Shaping a nanobody interface against 7,8-dihydro-8-oxoguanine triphosphatase

The starting design was a 113-residue nanobody that sat across a helix and a neighbouring strand of its target, 7,8-dihydro-8-oxoguanine triphosphatase from the Parcubacteria group.

Target: MIHGAGVIVVNKKGEVLMQHRDNKPTIFWPDHWCYPGGSTEANEDFELAARRELEEETGYIADTLYPLIEENYKRTDEEIVRRHIFWTIYDNKQEIKCNEGSEMKFLKLEELEGKKFIPGQKQLCHLAVEQAKAKNLQ

Starting nanobody: QVQLQESGGGLVQAGGSLRLSCAASGNKRDLLLLGWYRQAPGKEREFVAAILPSGVPDYADSVKGRFTISRDNAKNTVYLQMNSLKPEDTAVYYCASMLGVYWGQGTQVTVSS

In silico complex, binder last:
Amino acid sequence: MIHGAGVIVVNKKGEVLMQHRDNKPTIFWPDHWCYPGGSTEANEDFELAARRELEEETGYIADTLYPLIEENYKRTDEEIVRRHIFWTIYDNKQEIKCNEGSEMKFLKLEELEGKKFIPGQKQLCHLAVEQAKAKNLQ
Amino acid sequence: QVQLQESGGGLVQAGGSLRLSCAASGNKRDLLLLGWYRQAPGKEREFVAAILPSGVPDYADSVKGRFTISRDNAKNTVYLQMNSLKPEDTAVYYCASMLGVYWGQGTQVTVSS
């Protein structure tokens, strides 16, 4: 069983932090875009894993992580994936680094059109922005 | 507990149309993102379309321009209007919430040439 966590970082402009994966035939999802994330480590809960992966990949230390989706699905005949996806609001202070992939940048939702995404991640980015807007209006 | 019940599948000739419906019930948070997936024999289940609470849709490239997803939030019902159907659209179509955290039982769509 694989356990993963991911974080959608939303800035005040309603843009989402995305990584452009290398275009190599030797990796999964080459040339696709994804938000930061990865597998949990031993004795690591999903929120801790999400924070660790975000910091490793971008240098960004998130304040509050809000839950967005909890999912369990069978990816292949023998591979079960458990994923917890969070979202957070960018603080506009810390530098975003590209420690993984060819590029790490904030994208407008309109810019997601025409790009390749790991399945489901485009829809979750849209949902995260809707949730962030709702929280800011309250 | 989430329940998703599909209807509207059937046999149709190439070029024809079908409208699928999915009646959903459950906690509001579990029904925010609704959509459709499909699975042809011997293939993996693939994304077809999803729709946000606001009504903003998204589609797989293979169905853009031919399929339209919509939702009625008052009825917790999501619809898939499938036009210009092709034999390669033949599959079991599954209603899903939250990108497949919850699934319906599926409805068969068969497109004959």

Numbering is sequential along each chain and follows no antibody scheme. On the target's helix, L33 of CDR1 rested against Q123, and L52 of CDR2 against H126 and L127. Also in CDR2, S54 hydrogen-bonded to target E130, while D58 formed a salt bridge with target K122. In CDR3, L99 touched target G120 and L124, and M98 and V101 met the target's strand at I69 and E71, respectively. All structures and binding effects here were computed, not measured, with each verdict resting on a model's assessment of the predicted interface.

The first mutant combined L33→Y, P53→S and V101→P, and its predicted affinity was far lower. It could not be placed confidently on the target. Tyrosine may have been too bulky beside target Q123, or proline may have distorted CDR3 near target E71, but neither explanation could be checked. The starting design was retained.

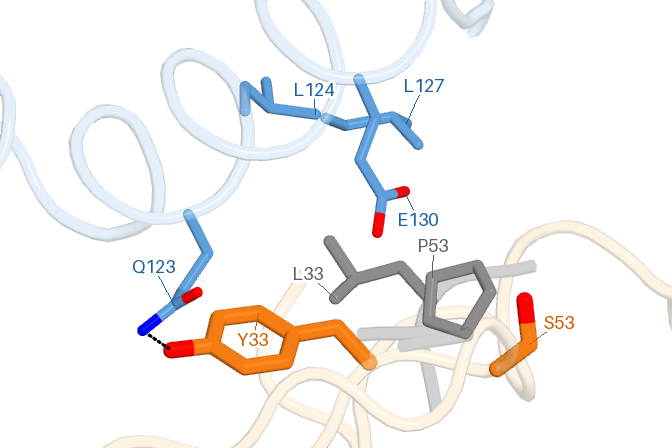
L33→Y and P53→S near target Q123, L127 and E130, with old side chains gray, new ones orange and target residues blue. Each close-up shows one of several predicted models, with close polar atoms joined by dashes; only those that persist from model to model count as bonds in the text.

A50→Y, L52→V and D58→E together were expected to enhance affinity. Alanine had only grazed target Q123, whereas the larger tyrosine reached target G120, a loop glycine whose lack of a side chain can let a ring approach closely. E58 traded the salt bridge for a hydrogen bond to that glycine's backbone, and V52 met target Q123 in place of H126 and L127. The nanobody also shifted, bringing its R29 against target P67 and L68. No single swap could be credited, and all three were carried forward.

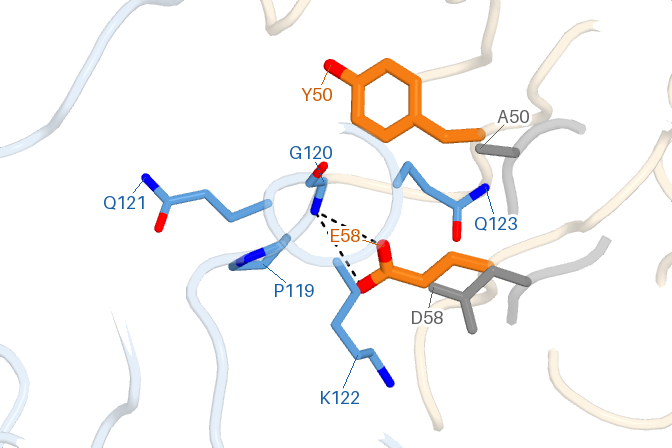
D58→E and A50→Y beside target P119 through Q123.

With R29→S, Y50→R and S54→Y, predicted affinity fell far below that of the best design so far. No reliable binding position emerged. The swaps had altered three contact points at once, against target P67 and L68, G120, and E130, so any of them might have been responsible.

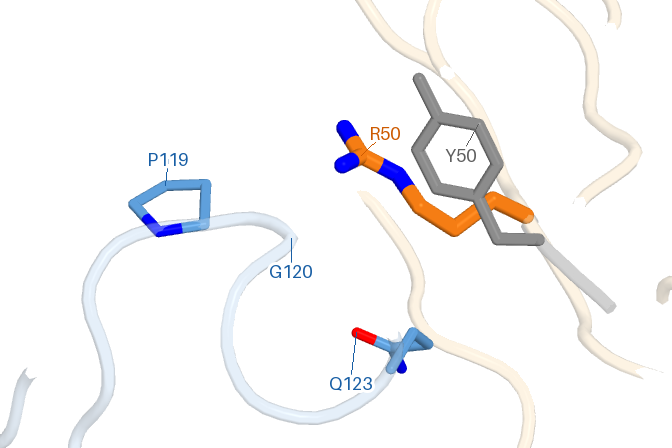
Y50→R near target P119, G120 and Q123.

The next mutant, L32→F, V52→L and V56→I, was expected to reduce affinity greatly. The old residues had lined the target's helix at L127, Q123 and H126. Each replacement was larger, suggesting crowding, although the mutant's placement was too uncertain to show it and the starting design had accommodated L52.

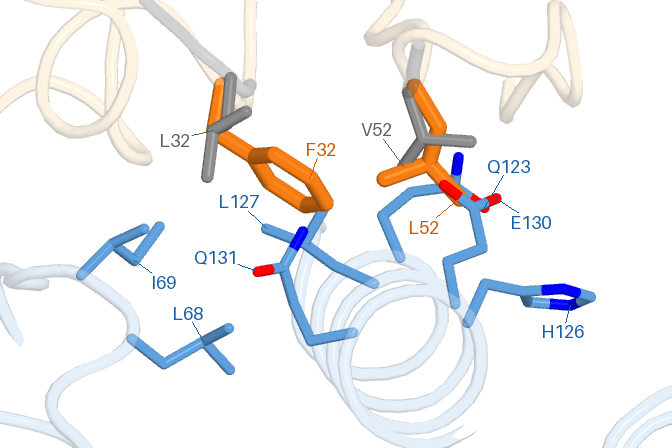
L32→F and V52→L, overlaid on the earlier pose, near target Q123, H126 and L127.

Combining R29→E, E58→D and V101→T lowered predicted affinity. D58 recovered the salt bridge to target K122 but gave up the bond to G120, and E29 left target P67 and L68. T101 hydrogen-bonded to the backbone of target E70, replacing valine's packing against E70, E71 and R82. As the nanobody shifted, its F47 and Y50 came off the target's loop. The new polar contacts apparently did not repay the lost packing.

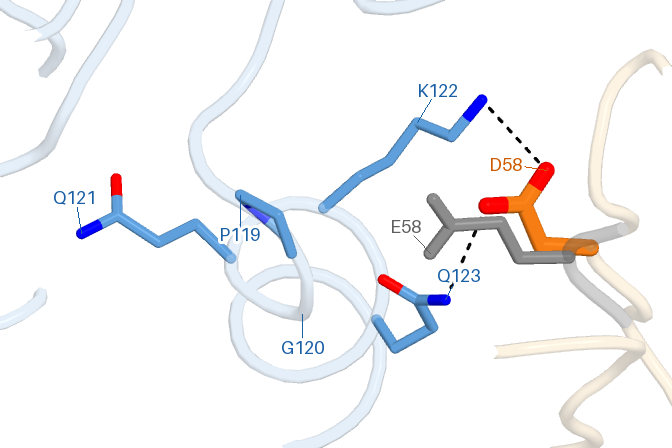
E58→D beside target G120, K122 and Q123.

For K28→E, V52→I and V56→S, predicted affinity was higher. Isoleucine, one carbon larger than valine, extended the contact from target Q123 to H126 and L127. S56 lost valine's contact with target H126 but kept its backbone hydrogen bond to Q123 and added another through its hydroxyl, a good partner for an amide. Binder position 28 made no lasting contact in either form, so the CDR2 swaps seemed the likelier contributors. This became the best design so far.

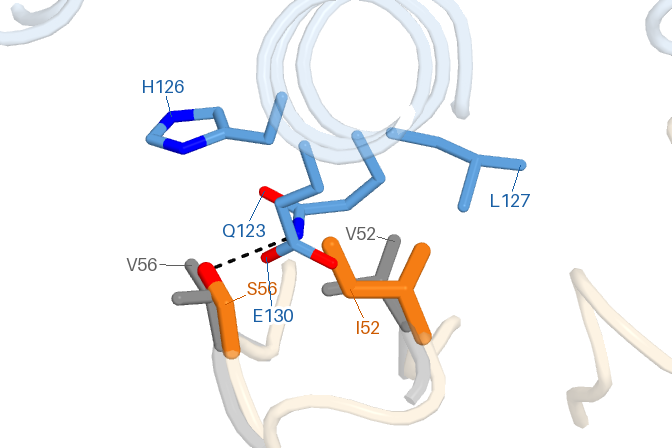
V52→I and V56→S near target Q123, H126 and L127.

Y50→L, S54→Y and S56→T were expected to reduce affinity sharply. L50 still reached target G120, but Y54 lost the hydrogen bond to target E130, and T56 held target Q123 only through its backbone. Losing both serine hydroxyl bonds plausibly loosened the grip on the helix.

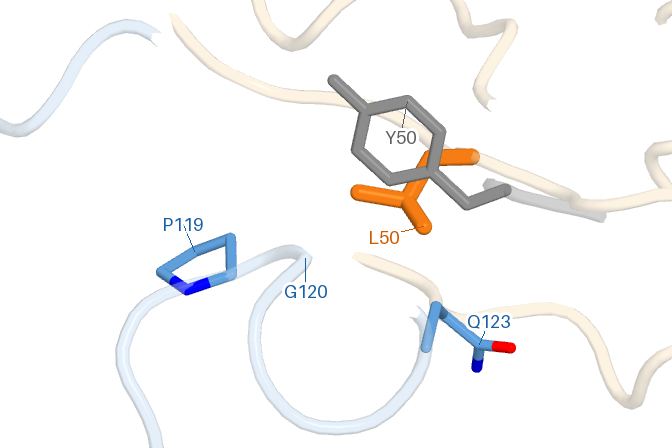
Y50→L near target P119, G120 and Q123.

Pairing L33→Y with L99→V gave a much lower predicted affinity, and the binding position became uncertain. L99 had nestled among target I69, E71, G120 and Q121 while pairing its backbone with E70 and N72. The shorter valine may not have spanned that space, and tyrosine again added bulk at binder position 33.

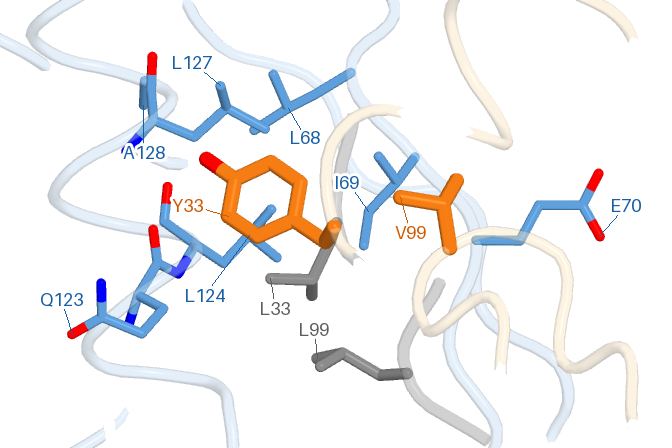
L99→V and L33→Y, overlaid on the earlier pose, near target I69, E70 and L124.

A mutant carrying L32→I, S56→N and L99→R was predicted to bind far more weakly. The swaps reshaped the residue against target L127, replaced the hydroxyl bonded to target Q123, and put a long, charged side chain where leucine had packed. Without a dependable model of the complex, the cause remained open.

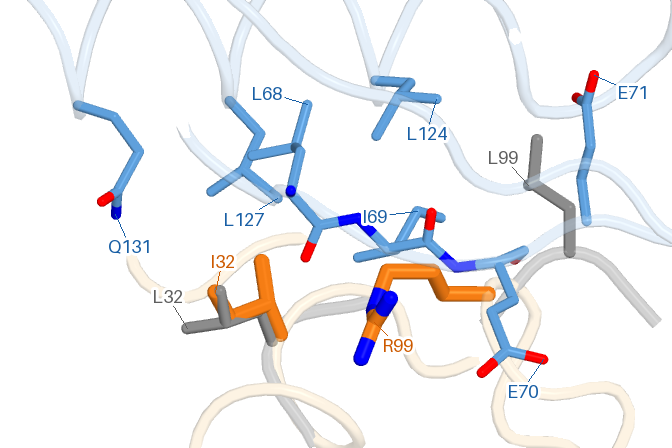
L99→R and L32→I, overlaid on the earlier pose, near target I69, E71 and L127.

After R29→D, Y50→W and P57→S, predicted affinity dropped steeply, and no convincing placement was found. Tryptophan may have been too broad for tyrosine's place against target G120. The binder's P57 had hardly touched target Q123, but its rigidity could have helped shape CDR2.

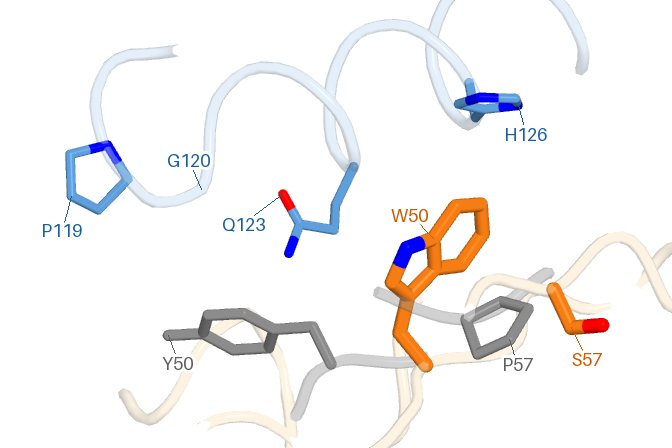
Y50→W and P57→S near target P119, G120 and Q123.

The swaps E58→D and V101→I were expected to reduce affinity. Aspartate again exchanged the bond to target G120 for the K122 salt bridge. Isoleucine, despite its size, touched only target E70, where valine had also reached E71 and R82. The binder's R29 and L99 lost strand contacts too, suggesting a poorer fit there that a new salt bridge from binder E44 to target K74 did not offset.

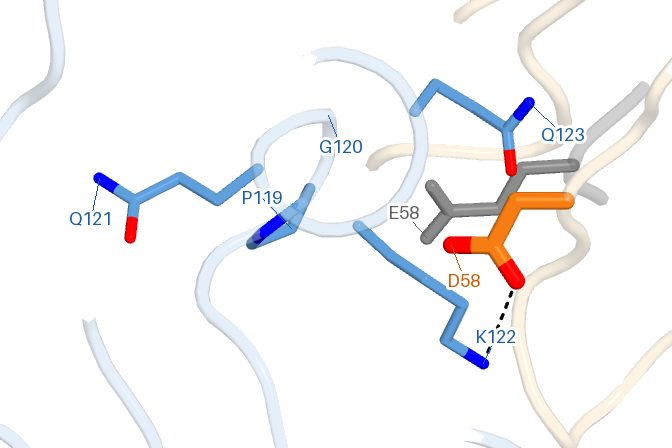
E58→D near target P119 through Q123.

When E58→D was paired with L99→Q, predicted affinity rose. D58 formed its salt bridge with target K122. Q99 gave up leucine's backbone pairing with the strand, but hydrogen-bonded to target E71 and the backbone of P119, linking strand and loop. Binder L33 also settled against target Q123 and L124. Since D58 had appeared in two unfavorable mutants, glutamine seemed the likelier source of the gain, though it was not tested alone. Both swaps joined the best design so far.

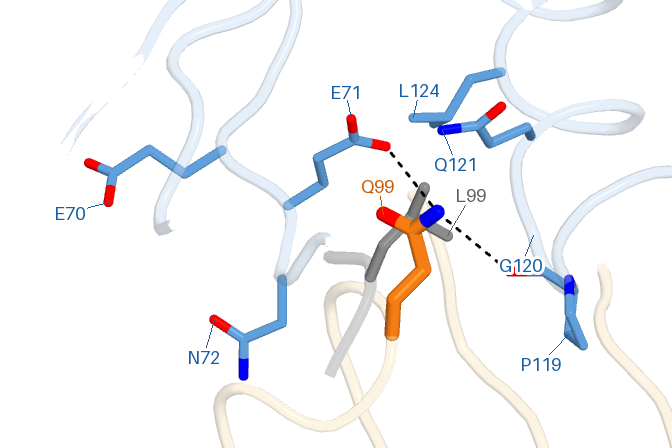
L99→Q among target E71, N72, P119 and G120.

Y50→F, S54→T and S56→F left predicted affinity far lower, although the contacts changed little. F50 still lay against target P119 and G120, and T54 still bonded to target E130. F56 touched target H126 but could not make serine's side-chain bond to Q123. That loss may have mattered, but the contacts did not fully explain so large a fall.

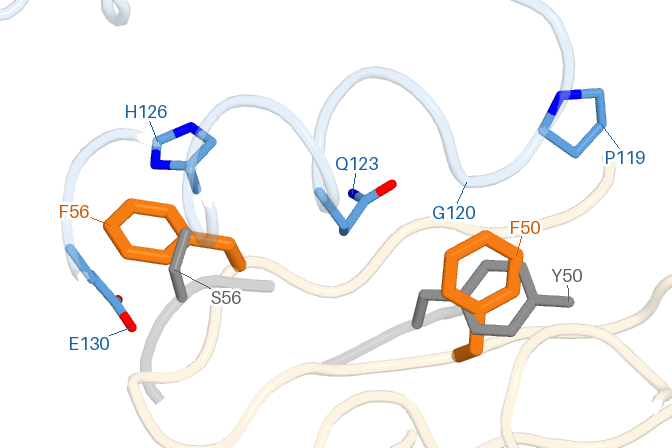
Y50→F and S56→F near target P119, G120, Q123 and H126.

Next came R29→L, Y50→L and I52→T, which were expected to reduce affinity substantially. The complex could not be modelled with confidence. Removing the ring from the target's loop, and putting a smaller, polar residue against target H126 and L127, may have sacrificed too much packing.

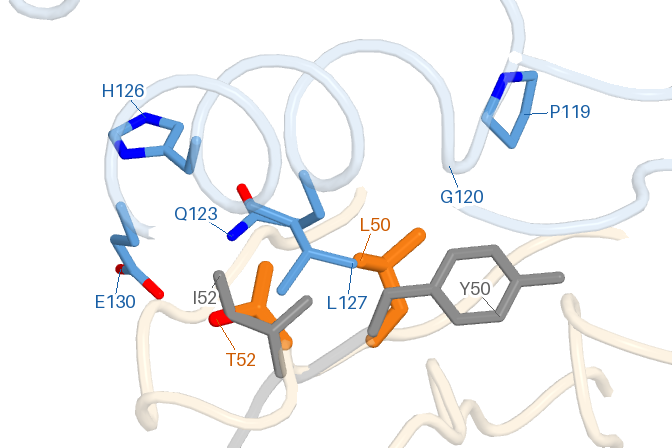
I52→T and Y50→L, overlaid on the earlier pose, near target G120, H126 and L127.

With R29→K, M98→Y and V101→L, predicted affinity was lower. Y98 reached target G120 and L124 and hydrogen-bonded to E71, but the neighbouring Q99 lost its own bond to target E71 and its contact with G120. L101 merely brushed target N72. Tyrosine appeared to have gained its contacts at its neighbour's expense.

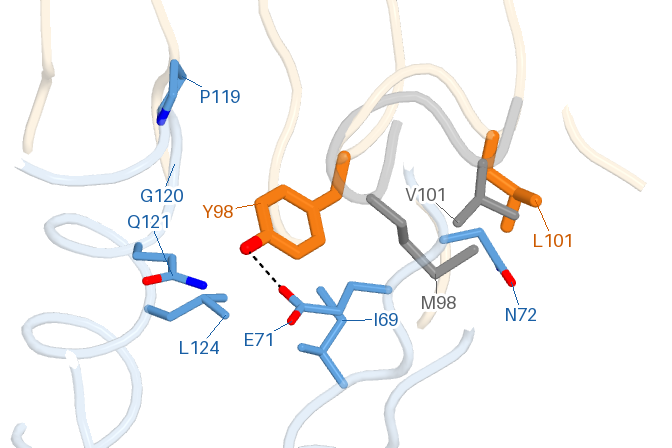
M98→Y and V101→L near target I69, E71, N72 and G120.

The L32→F and Q99→S mutant had a much lower predicted affinity and no well-defined position on the target. Serine was probably too short to link target E71 and P119 as glutamine had, while phenylalanine may have crowded target L127.

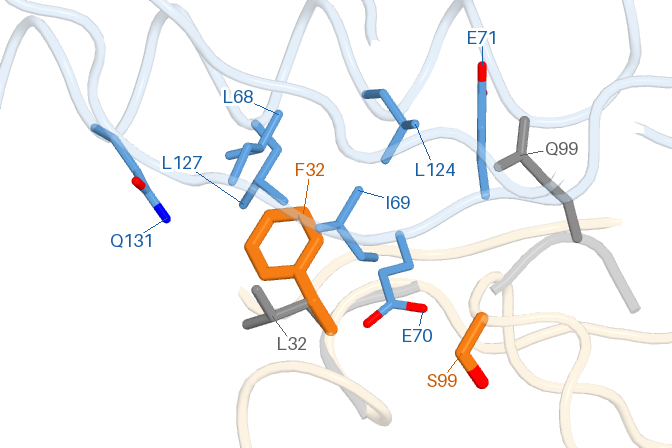
Q99→S and L32→F, overlaid on the earlier pose, near target E71, L124 and L127.

R29→L with S54→N was expected to reduce affinity markedly, and its placement was likewise unreliable. R29 had by then only skimmed the target's strand, whereas S54 bonded to target E130. Disturbing that bond was a plausible cause, though the two swaps were not separated.

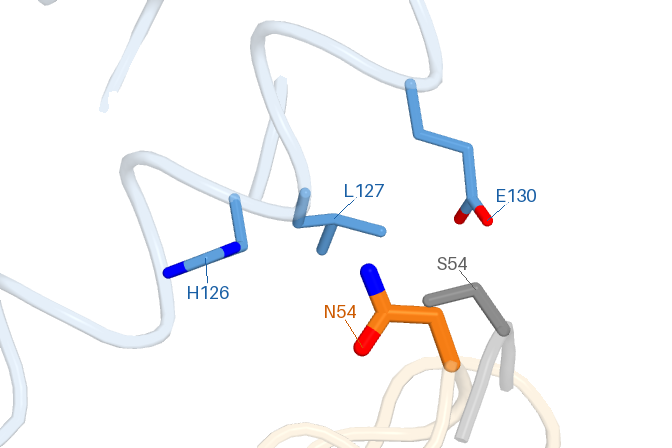
S54→N near target H126, L127 and E130.

The best design overall was the one obtained with E58→D and L99→Q. It differed from the start by K28→E, A50→Y, L52→I, V56→S and L99→Q, with position 58 back at aspartate. Its interface was modelled confidently, and its predicted affinity was far higher than the starting design's.

Final nanobody: QVQLQESGGGLVQAGGSLRLSCAASGNERDLLLLGWYRQAPGKEREFVAYIIPSGSPDYADSVKGRFTISRDNAKNTVYLQMNSLKPEDTAVYYCASMQGVYWGQGTQVTVSS

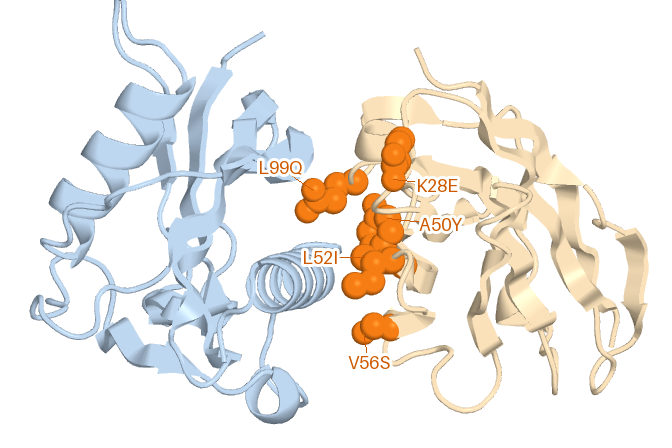
The final complex, with the target pale blue, the binder pale orange and side chains that differ from the start as orange spheres.

Along the target's helix, the predictions favored aliphatic packing flanked by small hydroxyls. Binder L32, L33 and I52 covered target Q123, L124, H126 and L127, while binder S54 and S56 bonded to target E130 and Q123. At the target's P119 and G120 loop, they favored the aromatic rings of binder F47 and Y50, with an acidic residue at position 58 near target K122; whether aspartate or glutamate did better varied with the accompanying swaps. Along the target's strand, they favored binder M98 and a compact V101 for packing, a backbone bond from G100 to target N72, and a glutamine at binder position 99 that could reach both strand and loop.

The predictions argued against aromatic residues at binder positions 32 and 33, enlarging either serine, replacing Y50 or V101, and putting a short or positively charged residue at position 99. Because every mutant carried several swaps, these preferences describe combinations, and none was established for one position alone.